# Mutating a nanobody against a grass BTB protein

The target is a BTB domain-containing protein from Poaceae, the grasses.

Target sequence: MTKQGIDTEVIRVHDMEAEAFEALLSFLYTDTLPEFPGERQSAMNQHLLVAADKYNLERLKLICEDNLCKHIETGTAATILTLAEQHNCNILKKVCTQFLSSPSALKEMVETDGFEHLARSCPSVLKELISKISTST

Starting nanobody, numbered sequentially along the chain: DVQLQESGGGLVQAGGSLRLSCAASGSILDFAMIGWWRQAPGKEREFVARILFNGSISLADSVKGRFTISIDSAENTLALQMNRLKPEDTAVYYCFALNGGRYWGQGTQVTVSS

Predicted complex (target, then binder):
């Protein structure tokens, strides 16, 4: 086995973390973000959101919230909602909870891998979602 | 469920203007997000512009300064004013809403001739 296969997998993991950090530095220097590949856009914006909150980069944090709003769907909703609650992203949280404000969307989200993490980390958000559906219907 | 109906597409010469409209079956002002995406032949659907529940507007870099997005609350319609159109703006334009799920219109064709 050549060293190439192992190095490529390790490089991909470090490239995502390094790419997110490089995007953060680029934003501080240029006030712009590079385009991420479509398949990695949600993950990269999640990494950037966490970093932006940690370093109090409010403008970057808002940009990440906006980008994540575009990626809210059944497979990502639980994870994004958890991040929004943990990092006080009120706009992103409202968009997520509105997406999940129907029984069918909520039922689908419950079946995702991210749901158990949401339930453990942010149980009050689940109570809020149930209350919202009861009022809407 | 939200139903969305686009109108206003057509053929226009480069440099010209066009106004798209999207009628919705619910109060647009109550939606979490409403906006426009577009899809050119052979390409993925891409973001154009959107308005959030709090009135915040975002536009793609490629259309900033040329496109304006707005809501007509009296008519309950979303509009996209497209000025200084370029051939690369040619696409099917879709109205999109996020409100208890994700909803798309059927799309309206915009063709910009050189």
């Amino acid at each position: 086995m050549t060293k190439q296969g192992i190095d490529t997998e390790v490089i991909r993991v470090h490239d995502m973390e390094a790419e997110a950090f490089e995007a953060l530095l680029s934003f501080l220097y240029t006030d712009t973000l590079p385009e991420f590949p479509g398949e990695r856009q949600s993950a990269m914006n999640q990494h950037l959101l966490v970093a932006a909150d940690k370093y109090n980069l409010e403008r970057l944090k808002l940009i990440c919230e906006d980008n994540l709003c575009k990626h809210i769907e059944t497979g990502t909703a639980a994870t994004i909602l958890t991040l929004a609650e943990q990092h006080n992203c009120n706009i992103l949280k409202k968009v997520c909870t509105q997406f999940l404000s129907s029984p069918s969307a909520l039922k689908e989200m419950v079946e995702t891998d991210g749901f158990e993490h949401l339930a453990r980390s942010c149980p009050s958000v689940l109570k809020e979602l149930i209350s919202k559906i009861s009022t809407s219907t | 469920d939200v139903q969305l109906q686009e109108s206003g597409g057509g053929l226009v010469q480069a440099g010209g203007s066009l106004r798209l409209s999207c009628a919705a079956s619910g109060s647009i002002l109550d939606f979490a997000m409403i906006g426009w995406w577009r899809q050119a032949p052979g390409k993925e659907r891409e973001f154009v512009a959107r308005i959030l529940f709090n009135g915040s507007i975002s536009l793609a870099d490629s259309v900033k300064g040329r496109f304006t997005i707005s809501i007509d609350s009296a008519e309950n319609t979303l509009a996209l004013q497209m000025n200084r159109l370029k051939p690369e703006d040619t696409a099917v334009y879709y109205c999109f809403a996020l409100n208890g799920g994700r909803y798309w219109g059927q799309g309206t064709q915009v063709t910009v001739s050189s």

Every structure and binding outcome here is a computational prediction, and none comes from an experiment.

## CDR3 and its neighbour CDR1

What does leucine in place of Gly100 do in the binder's CDR3 loop?

Result: Predicted binding is reduced. Neither this variant nor the starting nanobody can be placed reliably on the target, so contacts offer no explanation.

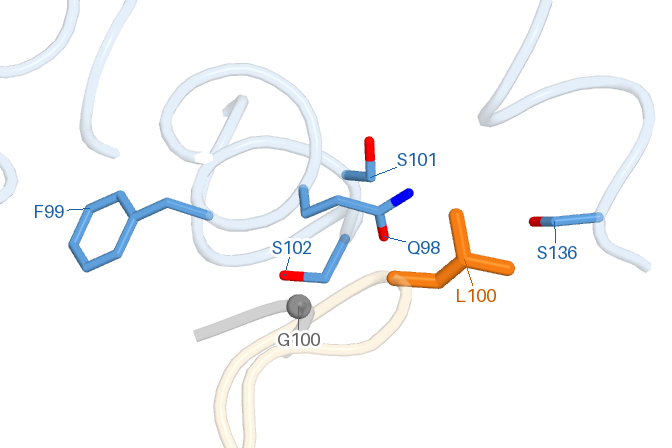
Leucine (orange) in place of binder Gly100 (gray), with target residues including Gln98, Phe99 and Ser102 in blue. Throughout, dashed lines are the polar contacts of just the one model drawn; some don't hold up in repeat predictions, and the text doesn't count them.

How about serine in place of Ala32 in CDR1, with methionine in place of Arg102 in CDR3?

Result: The variant scores below the parent sequence. Its placement is still uncertain, and the two mutations' effects cannot be separated.

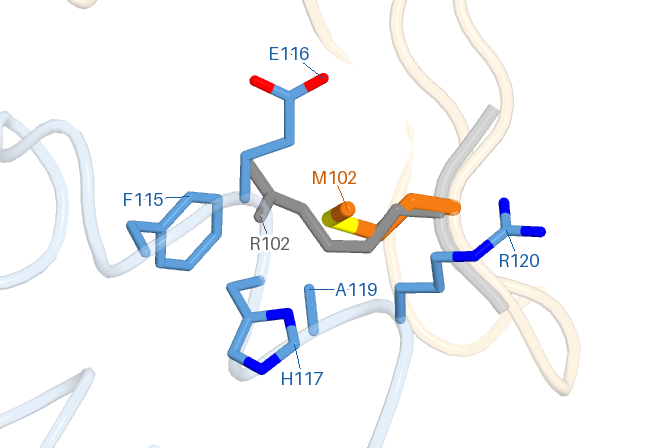
Methionine in place of binder Arg102 near target Phe115, Glu116 and Arg120, with the old binder overlaid on the new pose.

What if CDR3 takes phenylalanine in place of Leu98 and histidine in place of Gly100?

Result: The modelled interaction gets weaker. Both mutations add bulk, but there is no dependable structure to show whether that matters.

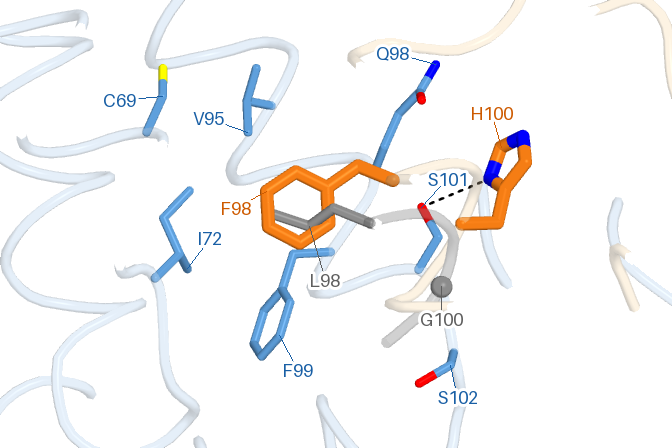
Phenylalanine and histidine in place of binder Leu98 and Gly100, near target Val95, Gln98 and Phe99.

And serine in place of Asn99, in the same loop?

Result: This variant is expected to be a much stronger binder and becomes the parent sequence. The nanobody now takes a well-defined position, although its Ser99 only grazes target Phe99. The smaller side chain may act indirectly, letting CDR3 adopt a shape that suits the target.

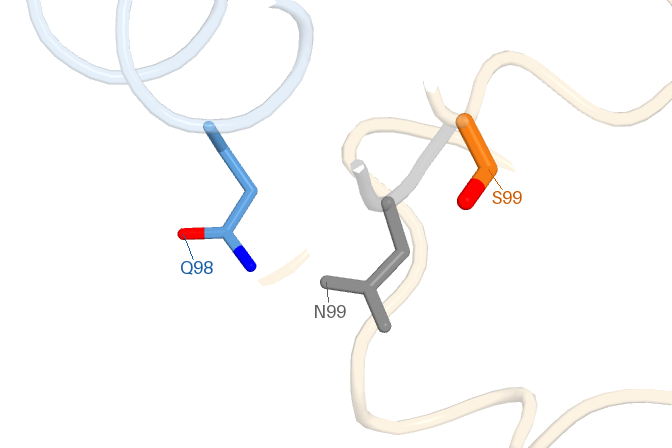
Serine in place of binder Asn99, shown with target Gln98.

## CDR1 and CDR2 along the target's helices

What happens with histidine in place of Ser58 in CDR2?

Result: Predicted binding is sharply reduced. Ser58 makes only glancing contact with target Asp66, yet with histidine the whole binding arrangement becomes uncertain. There may be too little room for a ring here.

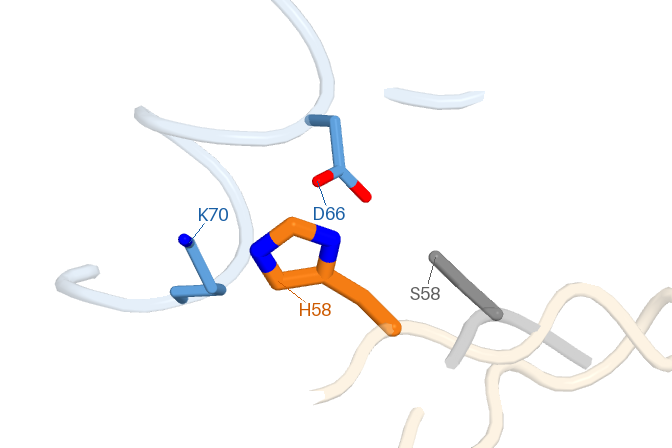
Histidine in place of binder Ser58, near target Asp66 and Lys70.

How does CDR1 respond to aspartate in place of Leu29 and leucine in place of Met33?

Result: The modelled interaction gets stronger, and both mutations are carried forward. Position 29 has no consistent target contact before or after. Met33 rests against target Cys69 and Lys70, whereas Leu33 meets only Lys70. Leucine's lower flexibility could help, as could an aspartate facing water, but neither mutation is tested alone.

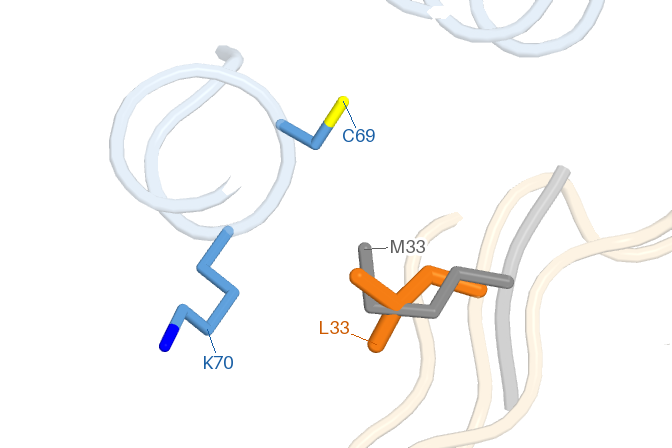
Leucine in place of binder Met33, beside target Cys69 and Lys70.

What about tyrosine in place of Asp30, also in CDR1?

Result: Predicted binding is essentially unchanged, and the parent sequence keeps Asp30. Both residues hydrogen-bond to target Gln98 through their backbone, which probably explains why such different side chains fare alike.

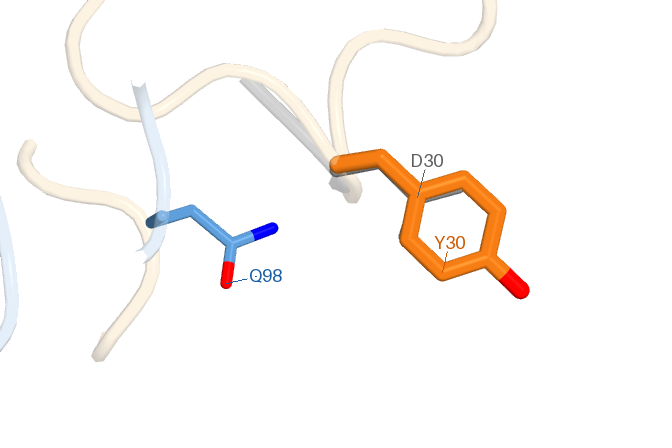
Tyrosine in place of binder Asp30, beside target Gln98.

What does proline in place of Leu52 do in CDR2?

Result: The variant scores far below the parent sequence. Leu52 makes a hydrophobic contact with Val95 on a target helix, while the proline variant has no reliable placement. Proline reaches less far and constrains the backbone, either of which could spoil the fit.

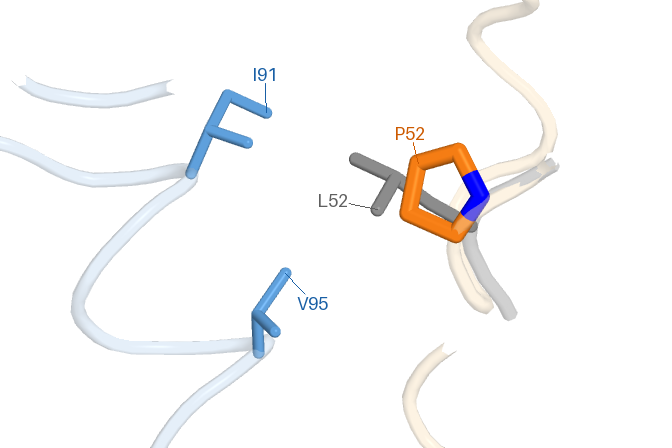
Proline in place of binder Leu52, overlaid on the earlier pose near target Ile91 and Val95.

How does threonine in place of Ile57 fare in that loop?

Result: Predicted binding is improved, and Thr57 joins the parent sequence. Neither residue is in sustained contact with the target, but binder Leu33 now reaches target Cys69 as well as Lys70. The more polar threonine may subtly shift how the loops sit.

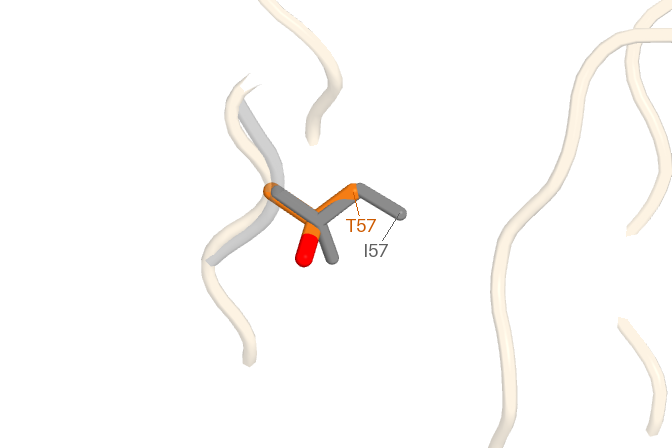
Threonine in place of binder Ile57, with no target residue close enough to draw.

What if CDR2 carries phenylalanine in place of Leu52?

Result: The modelled interaction gets much weaker. The arrangement that sets Leu52 against target Val95 is no longer predicted with confidence. Since proline also fares badly, this spot seems to need leucine's shape as well as its hydrophobicity.

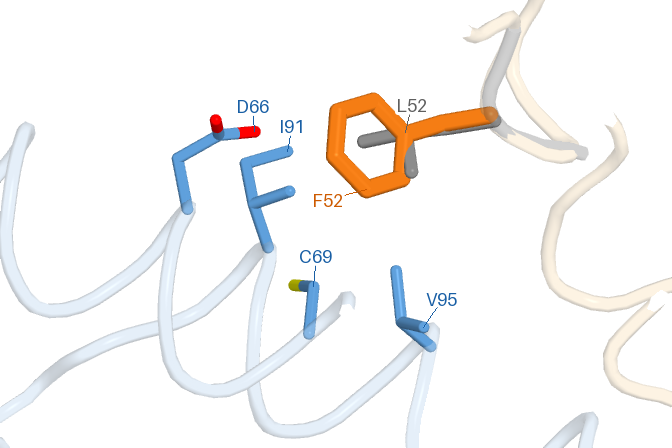
Phenylalanine in place of binder Leu52, overlaid on the earlier pose near target Asp66, Cys69, Ile91 and Val95.

And valine in place of Ala32 in CDR1?

Result: This is expected to be a far weaker binder. Alanine's methyl group nestles against target Val95, Gln98 and Phe99, whereas the valine variant finds no clear position. The space is probably too tight for a branched side chain.

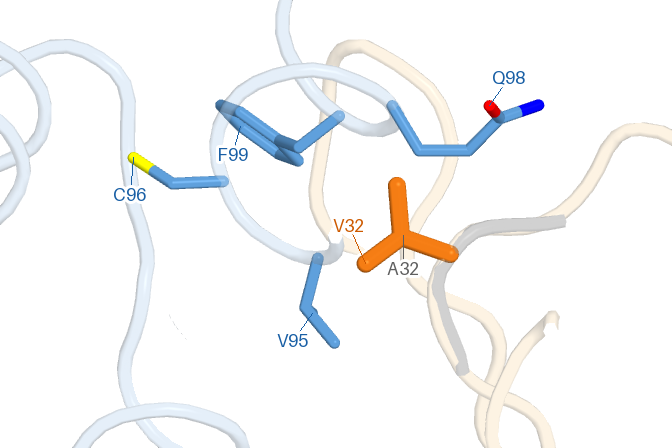
Valine in place of binder Ala32, overlaid on the earlier pose near target Val95, Gln98 and Phe99.

## Around target Cys69 and Lys70

What follows from tyrosine in place of Leu33 in CDR1?

Result: Predicted binding is greatly reduced. Leu33 lies against target Cys69 and Lys70, whose sulfur and long carbon chain suit an aliphatic partner. With tyrosine the complex is poorly defined, perhaps because the ring is too large.

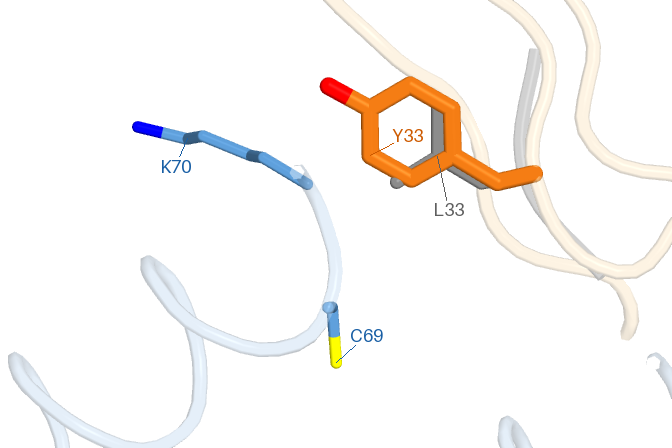
Tyrosine in place of binder Leu33, near target Cys69 and Lys70.

What about valine in place of Leu33, with isoleucine in place of Phe96 in CDR3?

Result: The pair scores far below the parent sequence. Beforehand, Leu33 meets target Cys69 and Lys70, and Phe96 just brushes that lysine; afterwards, no contacts can be trusted. Valine may be too short, though losing the Phe96 ring could also be responsible.

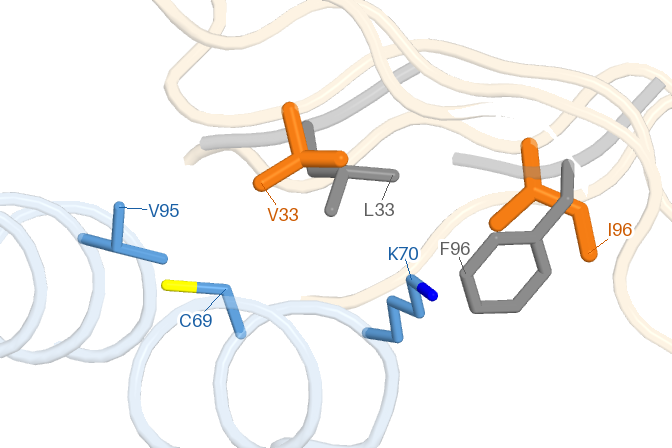
Valine and isoleucine in place of binder Leu33 and Phe96, near target Cys69, Lys70 and Val95.

## The binder's Phe53 and interface arginines

How does tyrosine in place of Phe53 affect CDR2?

Result: The variant scores about level with the parent sequence, so Phe53 stays. Both rings lean on target Lys94 and Val95, although tyrosine drops the contact with Gln98. The added hydroxyl appears to bring no net benefit.

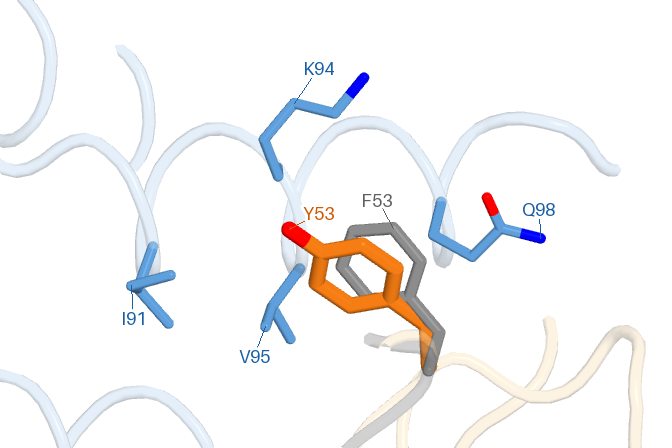
Tyrosine in place of binder Phe53, near target Lys94, Val95 and Gln98.

What if CDR2 takes asparagine in place of Arg50 and isoleucine in place of Phe53?

Result: The modelled interaction gets weaker. Arg50's salt bridge to target Asp66 gives way to a hydrogen bond from Asn50 to target Lys70, while Ile53 retains the contacts with target Lys94, Val95 and Gln98. Binder Leu52 also gains contact with target Cys69, and binder Ser58 hydrogen-bonds to Asp66. These additions may not repay the lost charge pair, but Ile53 could share the blame.

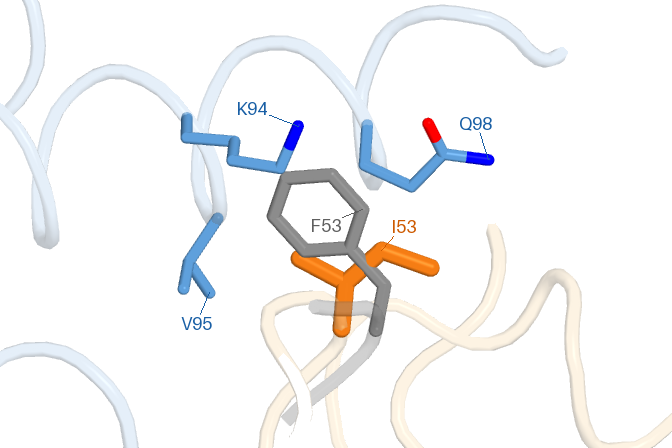
Isoleucine in place of binder Phe53, near target Lys94, Val95 and Gln98.

What does tyrosine in place of Arg102 do in CDR3?

Result: This variant is expected to be a much weaker binder. Arg102 hydrogen-bonds to the backbone of target Lys70 and Ile72 and lies along His71 and Glu73, where a helix ends. With tyrosine, the nanobody's placement becomes doubtful. A neutral ring probably cannot replace arginine's flexible reach and multiple hydrogen-bond donors.

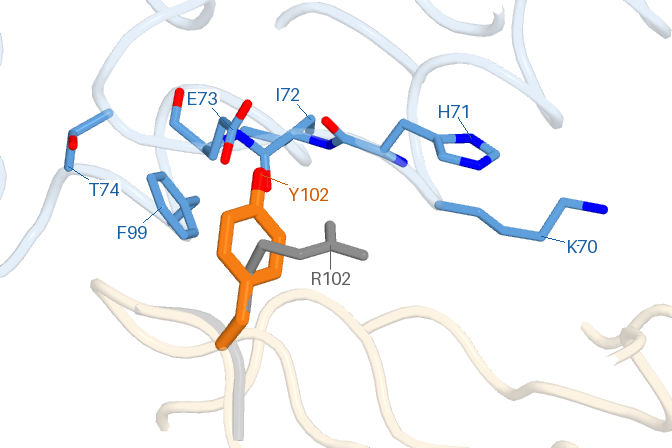
Tyrosine in place of binder Arg102, overlaid on the earlier pose near target Lys70, His71, Ile72 and Glu73.

How about glutamate in place of Arg50 and isoleucine in place of Leu52, both in CDR2?

Result: Predicted binding is sharply reduced. The parent sequence pairs Arg50 with target Asp66 and Leu52 with target Val95, but the variant yields no dependable complex. Glutamate could repel Asp66, and isoleucine's branching could fit poorly; their shares are unknown.

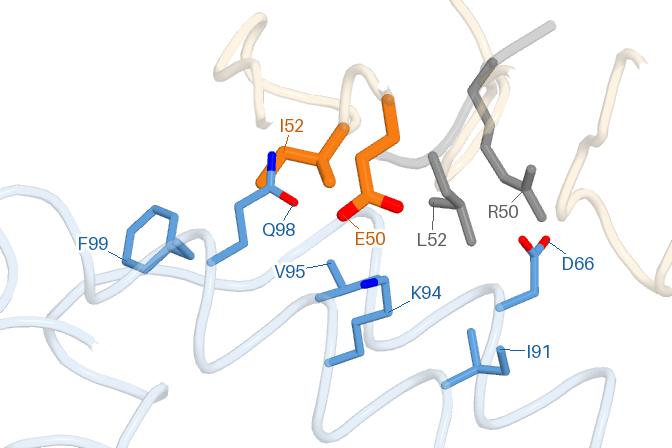
Glutamate and isoleucine in place of binder Arg50 and Leu52, near target Asp66, Ile91 and Val95.

## The whole interface

The best design carries aspartate in place of Leu29, leucine in place of Met33, threonine in place of Ile57 and serine in place of Asn99. It has a confidently modelled interface and is expected to be a far stronger binder than the starting nanobody.

Final sequence: DVQLQESGGGLVQAGGSLRLSCAASGSIDDFALIGWWRQAPGKEREFVARILFNGSTSLADSVKGRFTISIDSAENTLALQMNRLKPEDTAVYYCFALSGGRYWGQGTQVTVSS

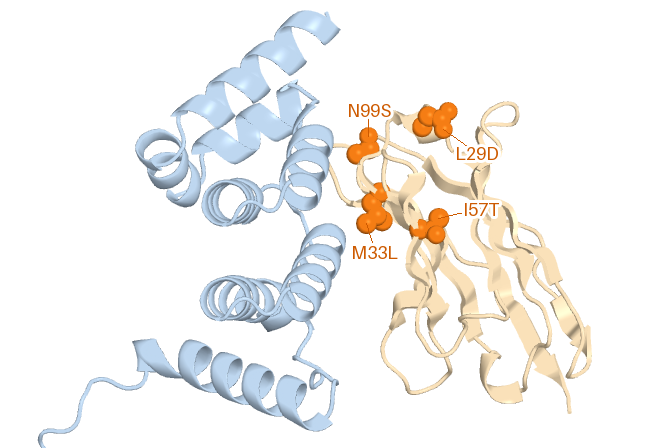
The final complex, with the target pale blue, the binder pale orange and side chains that differ from the start as orange spheres.

Against target Lys94, Val95, Gln98 and Phe99, the predictions favor a closely fitted hydrophobic surface on the binder: small Ala32, leucines at 52 and 98, and phenylalanine or tyrosine at 53. Binder Asp30 and Gly100 add hydrogen bonds from their backbones to target Gln98 and Phe99, respectively.

Around target Lys70, they favor a medium aliphatic side chain at binder position 33, alongside the framework aromatics Trp37 and Phe47. Arginine suits position 50, facing target Asp66, and position 102, facing the target's backbone. Binder Ser99 and Thr57 improve predicted binding with little or no direct contact.

The predictions argue against extra bulk at binder positions 32, 33 and 58, reshaping Leu52, or giving up either arginine, although Arg50 is only changed alongside other mutations. More tentatively, they favor leaving position 100 as glycine.